Researcher: The target is an IS66 Orf2 family protein from an uncultured bacterium, possibly just one domain: MFINESEIESIYLYKEAIDFRNGINGLSIFVERELEKNLFSRSLFVFINRNKSKLKVLYWDDNGFCLWQKRLEKSKYSWPIHMSSDKTIALTIQQFKWMLEGFNLRYWKPHEVLKYEKII

The starting binder is a nanobody, numbered sequentially rather than by an antibody scheme: QVQLQESGGGLVQAGSSLRLACAATGSISSLDSTGWYRQAPGKQRGMVAIILNDGSTYYADSVKGRFTISRDNAKNTVYLQMNSLKPEDTATYYCHAMTIRASGNFERSTAYWGQGTQVTVSS

A model of the two together, with the target as the first chain:
Amino acid sequence: MFINESEIESIYLYKEAIDFRNGINGLSIFVERELEKNLFSRSLFVFINRNKSKLKVLYWDDNGFCLWQKRLEKSKYSWPIHMSSDKTIALTIQQFKWMLEGFNLRYWKPHEVLKYEKII
Amino acid sequence: QVQLQESGGGLVQAGSSLRLACAATGSISSLDSTGWYRQAPGKQRGMVAIILNDGSTYYADSVKGRFTISRDNAKNTVYLQMNSLKPEDTATYYCHAMTIRASGNFERSTAYWGQGTQVTVSS
Repeated sequence: MFINESEIESIYLYKEAIDFRNGINGLSIFVERELEKNLFSRSLFVFINRNKSKLKVLYWDDNGFCLWQKRLEKSKYSWPIHMSSDKTIALTIQQFKWMLEGFNLRYWKPHEVLKYEKII
Repeated sequence: QVQLQESGGGLVQAGSSLRLACAATGSISSLDSTGWYRQAPGKQRGMVAIILNDGSTYYADSVKGRFTISRDNAKNTVYLQMNSLKPEDTATYYCHAMTIRASGNFERSTAYWGQGTQVTVSS
């Protein structure tokens, strides 16, 4: 789903892997109960599966929830668990875009698990 | 098109019970989730209880053990039994439902809300 970038309030990335059998119902309940964030804000809630091959983005679009997913066929997302001690990591829009594209750059790097390159 | 109508709110003393009902147009078996949210003045709307189409139930920690959500498919109605009411349960209670459609890499829901029913718990 397309979201106007200027309308995004926050992007919250959940550090732990979750069971991706959860759809809108499971993930929306999880955000309400576990993350204590405003589910009905203009925020994106980003989740990763156990093997880090698929992410899901949950958001509210004024008339319902949307759940977008992207799967990598031959590689894994680089998940930035080290960026914060909190349950979630707040990202800027540019960091989020870089994370999505940086997974492609990850293919080009040595076999070590990568940290995010420009964490400030 | 789903319309939701709440009933059963009111003014009660602490320790009392109330039963909220939410009647839906159409079949509630076609809804992927139904439930109750509440909003006190100056606070954000928050989940109280959710029942999924498969019968699974979920509760906010603040109401666990005191509130029970249930569904009667024959009456097309979702209930919230509220026992041991406290002043902090004072809020407008909204019935909520969702339908979910999936296509490719997207799931989308359509949310339906009732108009709300007031529950006031005095000490």

How does it sit?

Modeller: All structures and outcomes here come from prediction, with nothing measured in a laboratory. CDR3 runs alongside the target strand spanning Phe65 to Gln69, pairing backbone to backbone. CDR1 and CDR2 meet a target helix at Asn25 and Ile29, while framework residues Tyr37 and Trp113 rest against the target's Phe40.

Researcher: Asn105, in the binder's CDR3, lies against the target's Gln69 and shares a backbone hydrogen bond with it. What does N105D do?

Modeller: It is predicted to be neutral. Aspartate keeps both contacts and adds another hydrogen bond to Gln69, apparently without net benefit.

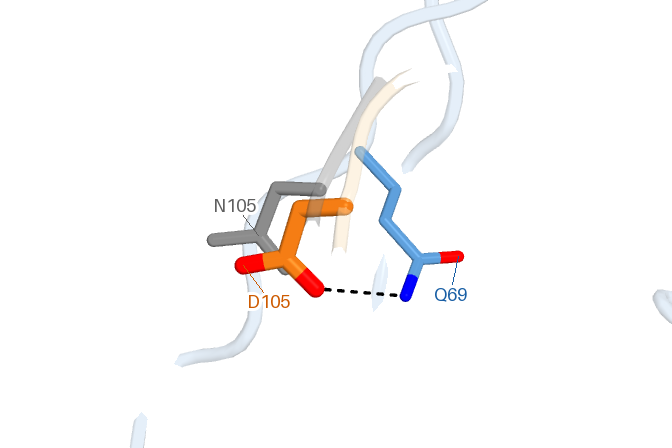
N105D beside the target's Gln69, with the old side chain gray, the new one orange and target residues blue. In every panel, a dashed line is a polar contact in that particular model; some don't hold up in repeat predictions, and the text doesn't count them.

Researcher: And the longer N105E, at that same Gln69 contact?

Modeller: Predicted affinity is essentially unchanged. Glutamate keeps the backbone bond, trading the packing against Gln69 for a hydrogen bond to the target's Trp68. The shared backbone bond may matter more than these side-chain differences.

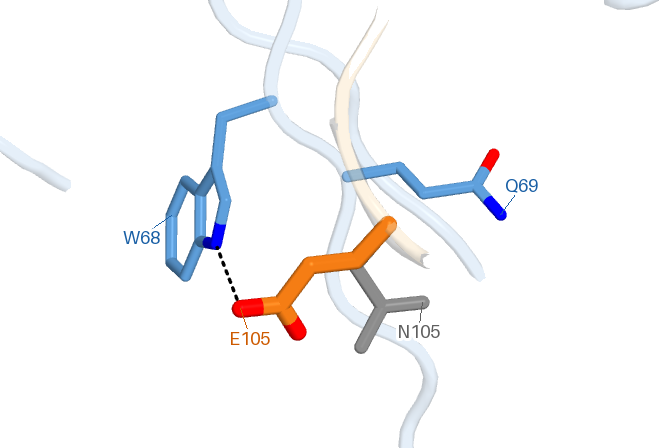
N105E with the target's Trp68 and Gln69.

Researcher: What about N105K with S109D? Ser109, also in CDR3, touches the target's Ile24 and hydrogen-bonds to its Phe65 backbone through both main chain and side chain.

Modeller: This mutant is expected to be a much weaker binder, with no reliable pose. Aspartate may fit poorly where serine's small hydroxyl meets the strand, but lysine could also be responsible.

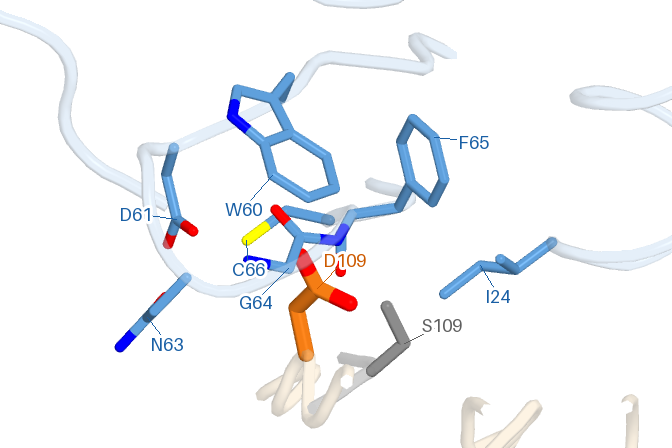
S109D overlaid on the earlier pose, near target residues including Ile24, Gly64 and Phe65.

Researcher: The binder's Ile100, in CDR3, sits against the target's Ile24. How does I100P fare?

Modeller: It is predicted to be strongly deleterious, and the binder cannot be placed confidently. Proline probably disturbs both the hydrophobic contact and the loop's shape. The starting sequence remains the working design.

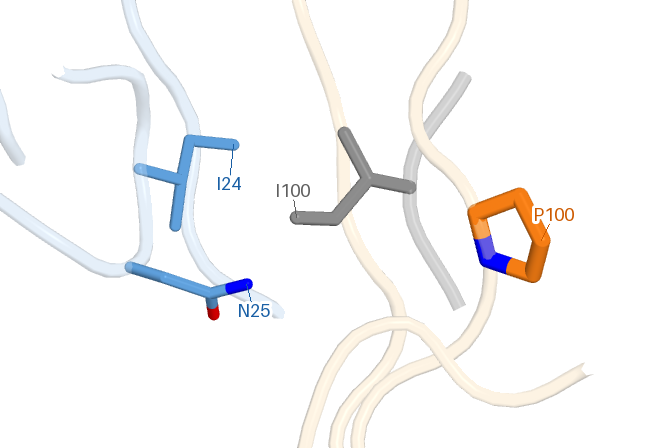
I100P with the target's Ile24 and Asn25.

Researcher: What happens with D32S and T110I together? Asp32, in the binder's CDR1, makes a backbone hydrogen bond to the target's Asn25, and Thr110 in CDR3 grazes its Asn63.

Modeller: Predicted affinity is higher, and both substitutions enter the working design. Ser32 bonds to Asn25 through its side chain, while Ile110 only brushes the target's Asn63 and Gly64. A small, uncharged hydroxyl may suit Asn25, though neither substitution can be credited alone.

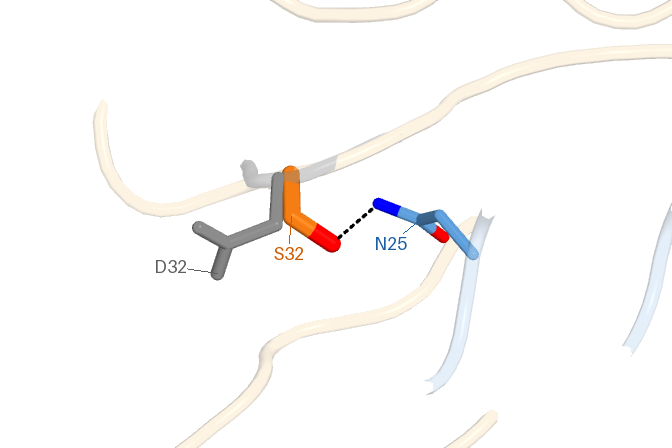
D32S beside the target's Asn25.

Researcher: Met98, in the binder's CDR3, contacts the target's Ile24 and Phe65. What about M98L?

Modeller: That is expected to enhance affinity, so it is carried forward. Leucine keeps Phe65 but loses Ile24, so the contacts alone don't explain the gain. Its less flexible side chain may settle more readily against the ring.

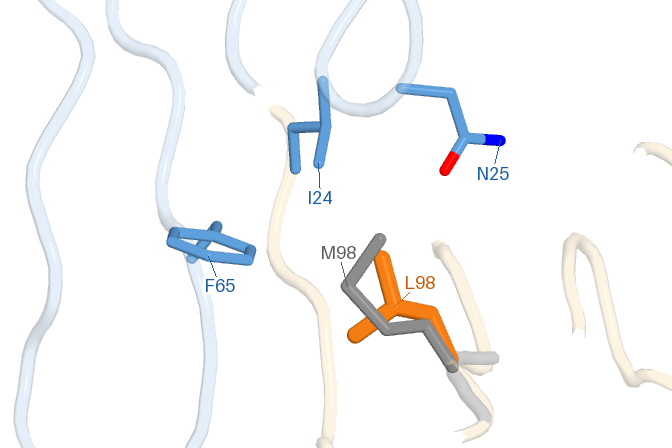
M98L with the target's Ile24, Asn25 and Phe65.

Researcher: Suppose L98F is combined with N105S, changing the binder's contacts with the target's Phe65 and Gln69, respectively?

Modeller: Predicted affinity is far lower, and no dependable pose emerges. Phenylalanine might crowd Phe65, or serine might support the strand pairing poorly. The two effects can't be separated.

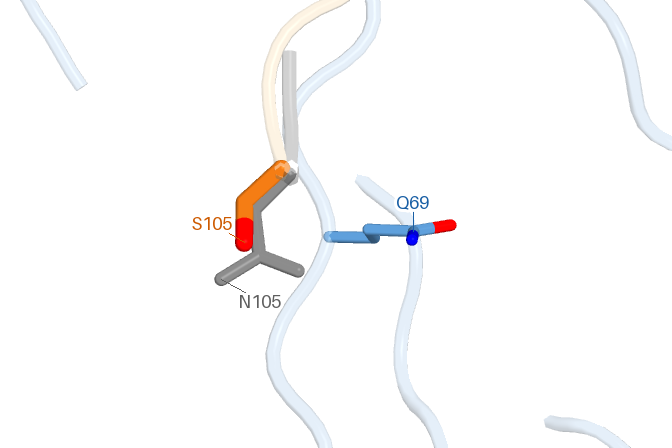
N105S beside the target's Gln69.

Researcher: The binder's Tyr59, in CDR2, only skims the target's Arg33. What does Y59E do?

Modeller: The substitution is predicted to be neutral and isn't kept. Glutamate also makes only marginal contact, probably too little to exploit the opposite charge.

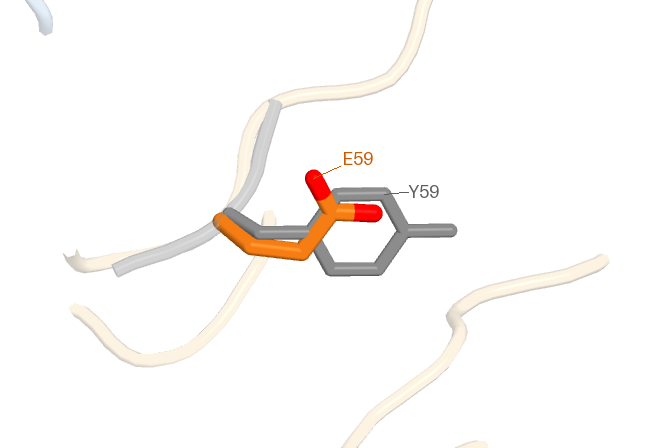
Y59E, with no target residue close enough to draw.

Researcher: Its CDR2 neighbour Tyr58 leans on the target's Ile29. And Y58W?

Modeller: It is predicted to be beneficial and joins the working design. Tryptophan covers both Ile29 and Glu32 on the target helix. The binder's Met47 shifts its contact from the target's Arg33 to Ser28, and the binder's Lys64 is no longer close to the similarly charged Arg33. Broader coverage and less repulsion may both help.

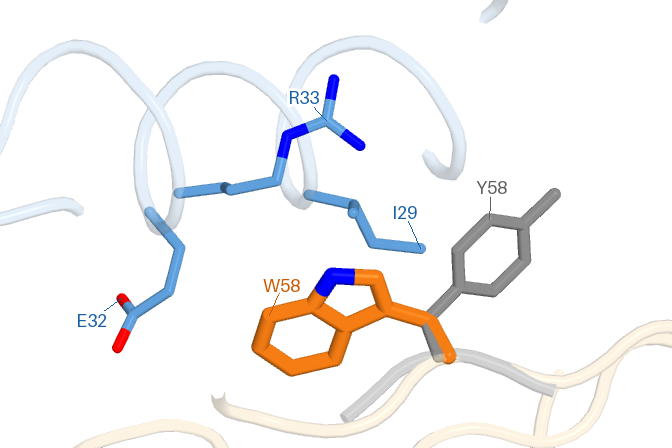
Y58W with the target's Ile29, Glu32 and Arg33.

Researcher: What about S32L, where the binder's serine hydrogen-bonds to the target's Asn25?

Modeller: This is expected to reduce affinity sharply, leaving the pose uncertain. Leucine's side chain cannot make that bond and may be too bulky here.

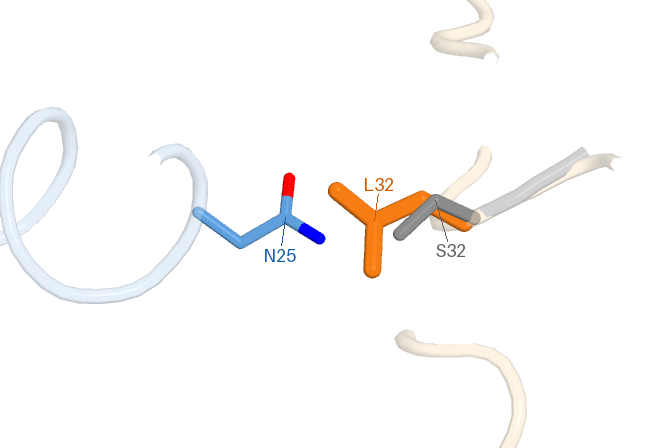
S32L overlaid on the earlier pose, beside the target's Asn25.

Researcher: And S32K at that Asn25 contact, together with G104L? Gly104, in the binder's CDR3, scarcely reaches the target's Gln69.

Modeller: The pair is predicted to be highly deleterious, without a trustworthy pose. Lysine, like leucine, may be too large for position 32, although this mutant alone cannot clear G104L.

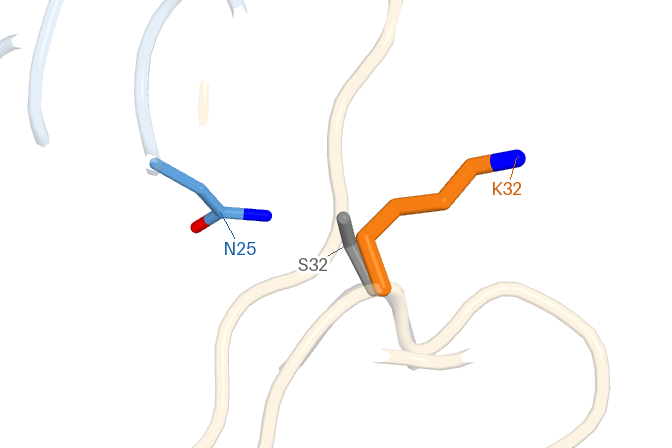
S32K beside the target's Asn25.

Researcher: The binder's Trp58 spans the target's Ile29 and Glu32. How does W58N compare?

Modeller: Predicted affinity is much lower. Asparagine touches only Ile29. The binder's Met47 swaps Ser28 for Arg33 again, its Lys64 returns near Arg33, and its Arg108 gains contact with the target's Cys66. The order of tryptophan, tyrosine, then asparagine suggests that this helix favors a broad aromatic surface.

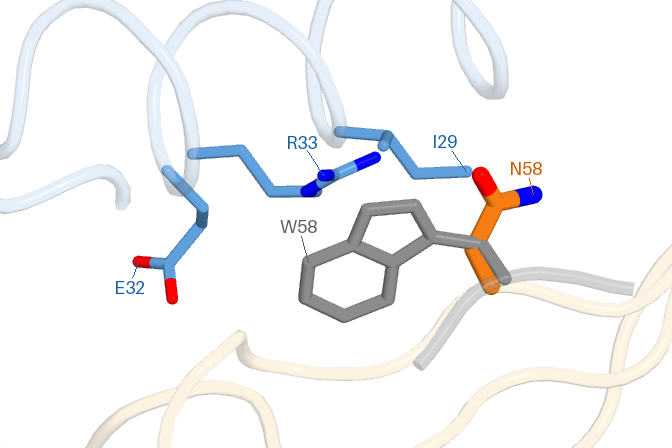
W58N with the target's Ile29, Glu32 and Arg33.

Researcher: Arg108, in the binder's CDR3, lightly touches the target's Phe2, Ile24, Phe65 and Cys66. What does R108I do?

Modeller: It is expected to leave affinity about the same, and arginine stays. Isoleucine brushes the same residues except Phe2, while the binder's Phe106 loses contact with Cys66. This side chain seems to contribute little.

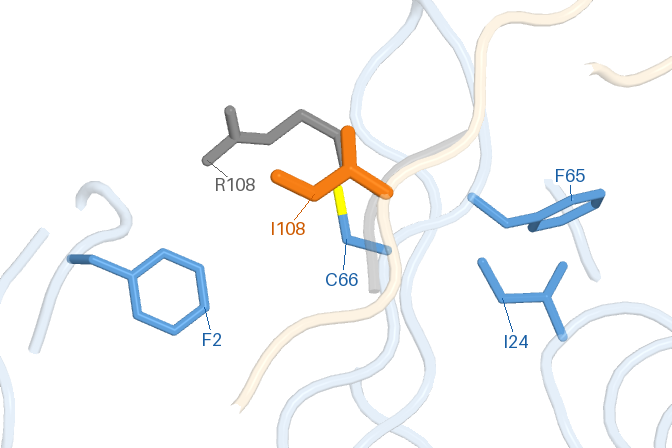
R108I with the target's Phe2, Ile24, Phe65 and Cys66.

Researcher: Next door, the binder's Glu107 lies against the target's Ile24 and Leu67, pairing with the Leu67 backbone. What about E107F?

Modeller: A far weaker binder is expected, with no convincing placement. Despite the hydrophobic neighbours, a rigid ring may not fit where the slender glutamate does.

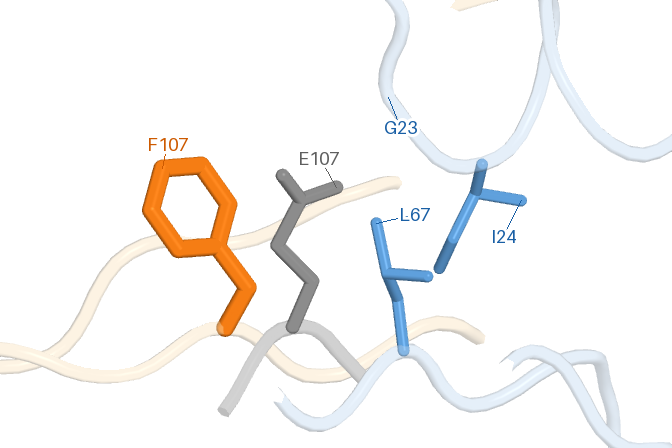
E107F overlaid on the earlier pose, with the target's Gly23, Ile24 and Leu67.

Researcher: What does G104L do alone, at the binder's glancing contact with the target's Gln69?

Modeller: It is predicted to be neutral and isn't adopted. Leu104 makes a backbone hydrogen bond to Gln69, and the binder's Phe106 gains contact with the target's Leu67. That tolerance points to S32K as the likely problem in the earlier pair.

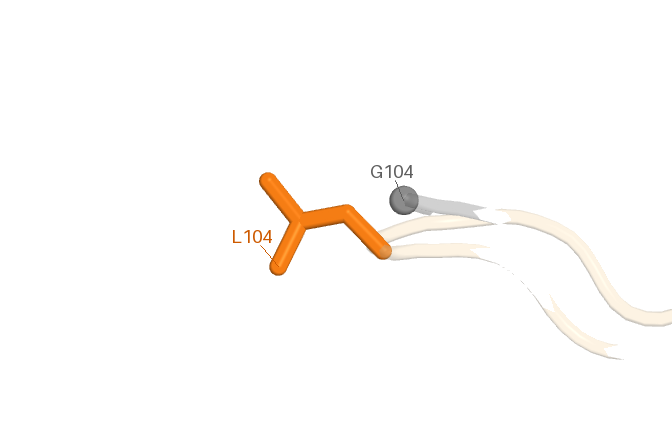
G104L, with no target residue close enough to draw.

Researcher: Ala111, in the binder's CDR3, rests on the target's Trp60 and pairs with its Asn63 backbone. How does A111S fare?

Modeller: Predicted affinity is lower. Both contacts persist, so they don't explain the drop. A polar hydroxyl may suit the tryptophan ring less well than alanine's methyl.

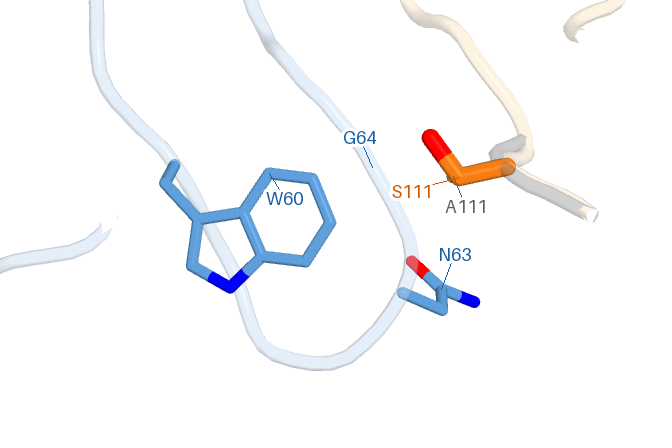
A111S with the target's Trp60, Asn63 and Gly64.

Researcher: Which design comes out best overall?

Modeller: The one carrying D32S, T110I, M98L and Y58W. It is expected to be a much stronger binder than the start, though its modelled interface is only moderately confident.

Its sequence is: QVQLQESGGGLVQAGSSLRLACAATGSISSLSSTGWYRQAPGKQRGMVAIILNDGSTWYADSVKGRFTISRDNAKNTVYLQMNSLKPEDTATYYCHALTIRASGNFERSIAYWGQGTQVTVSS

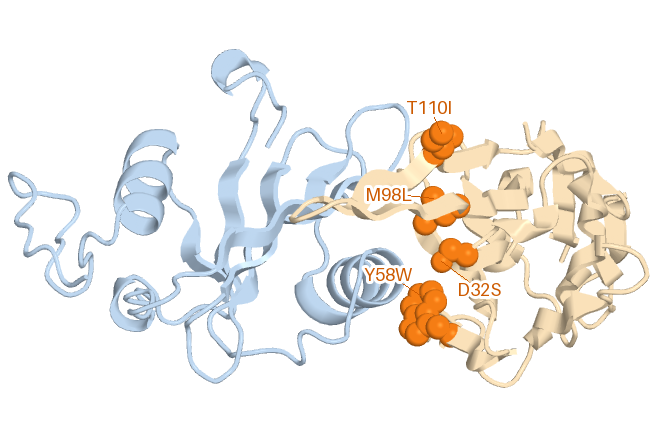
The final complex, with the target pale blue, the binder pale orange and side chains that differ from the start as orange spheres.

Researcher: So what does this target want from a binder?

Modeller: The predictions favor a CDR3 whose backbone pairs with the target's Asn63, Phe65, Leu67 and Gln69 through binder positions 111, 109, 107 and 105. Around that pairing, they favor leucine at 98 against Phe65, isoleucine at 100 against Ile24, glutamate at 107 and alanine at 111 against Trp60. On the target helix, they favor tryptophan at binder position 58 and a small polar residue at 32, where serine's gain came together with Ile110.

Binder positions 59, 104 and 108 tolerate the substitutions tried, and 105 accepts either acidic residue. The predictions argue against bulk at 32, a small polar residue at 58, proline at 100, phenylalanine at 107 and serine at 111. They also disfavor the pairs N105K with S109D and L98F with N105S, without showing which member is responsible.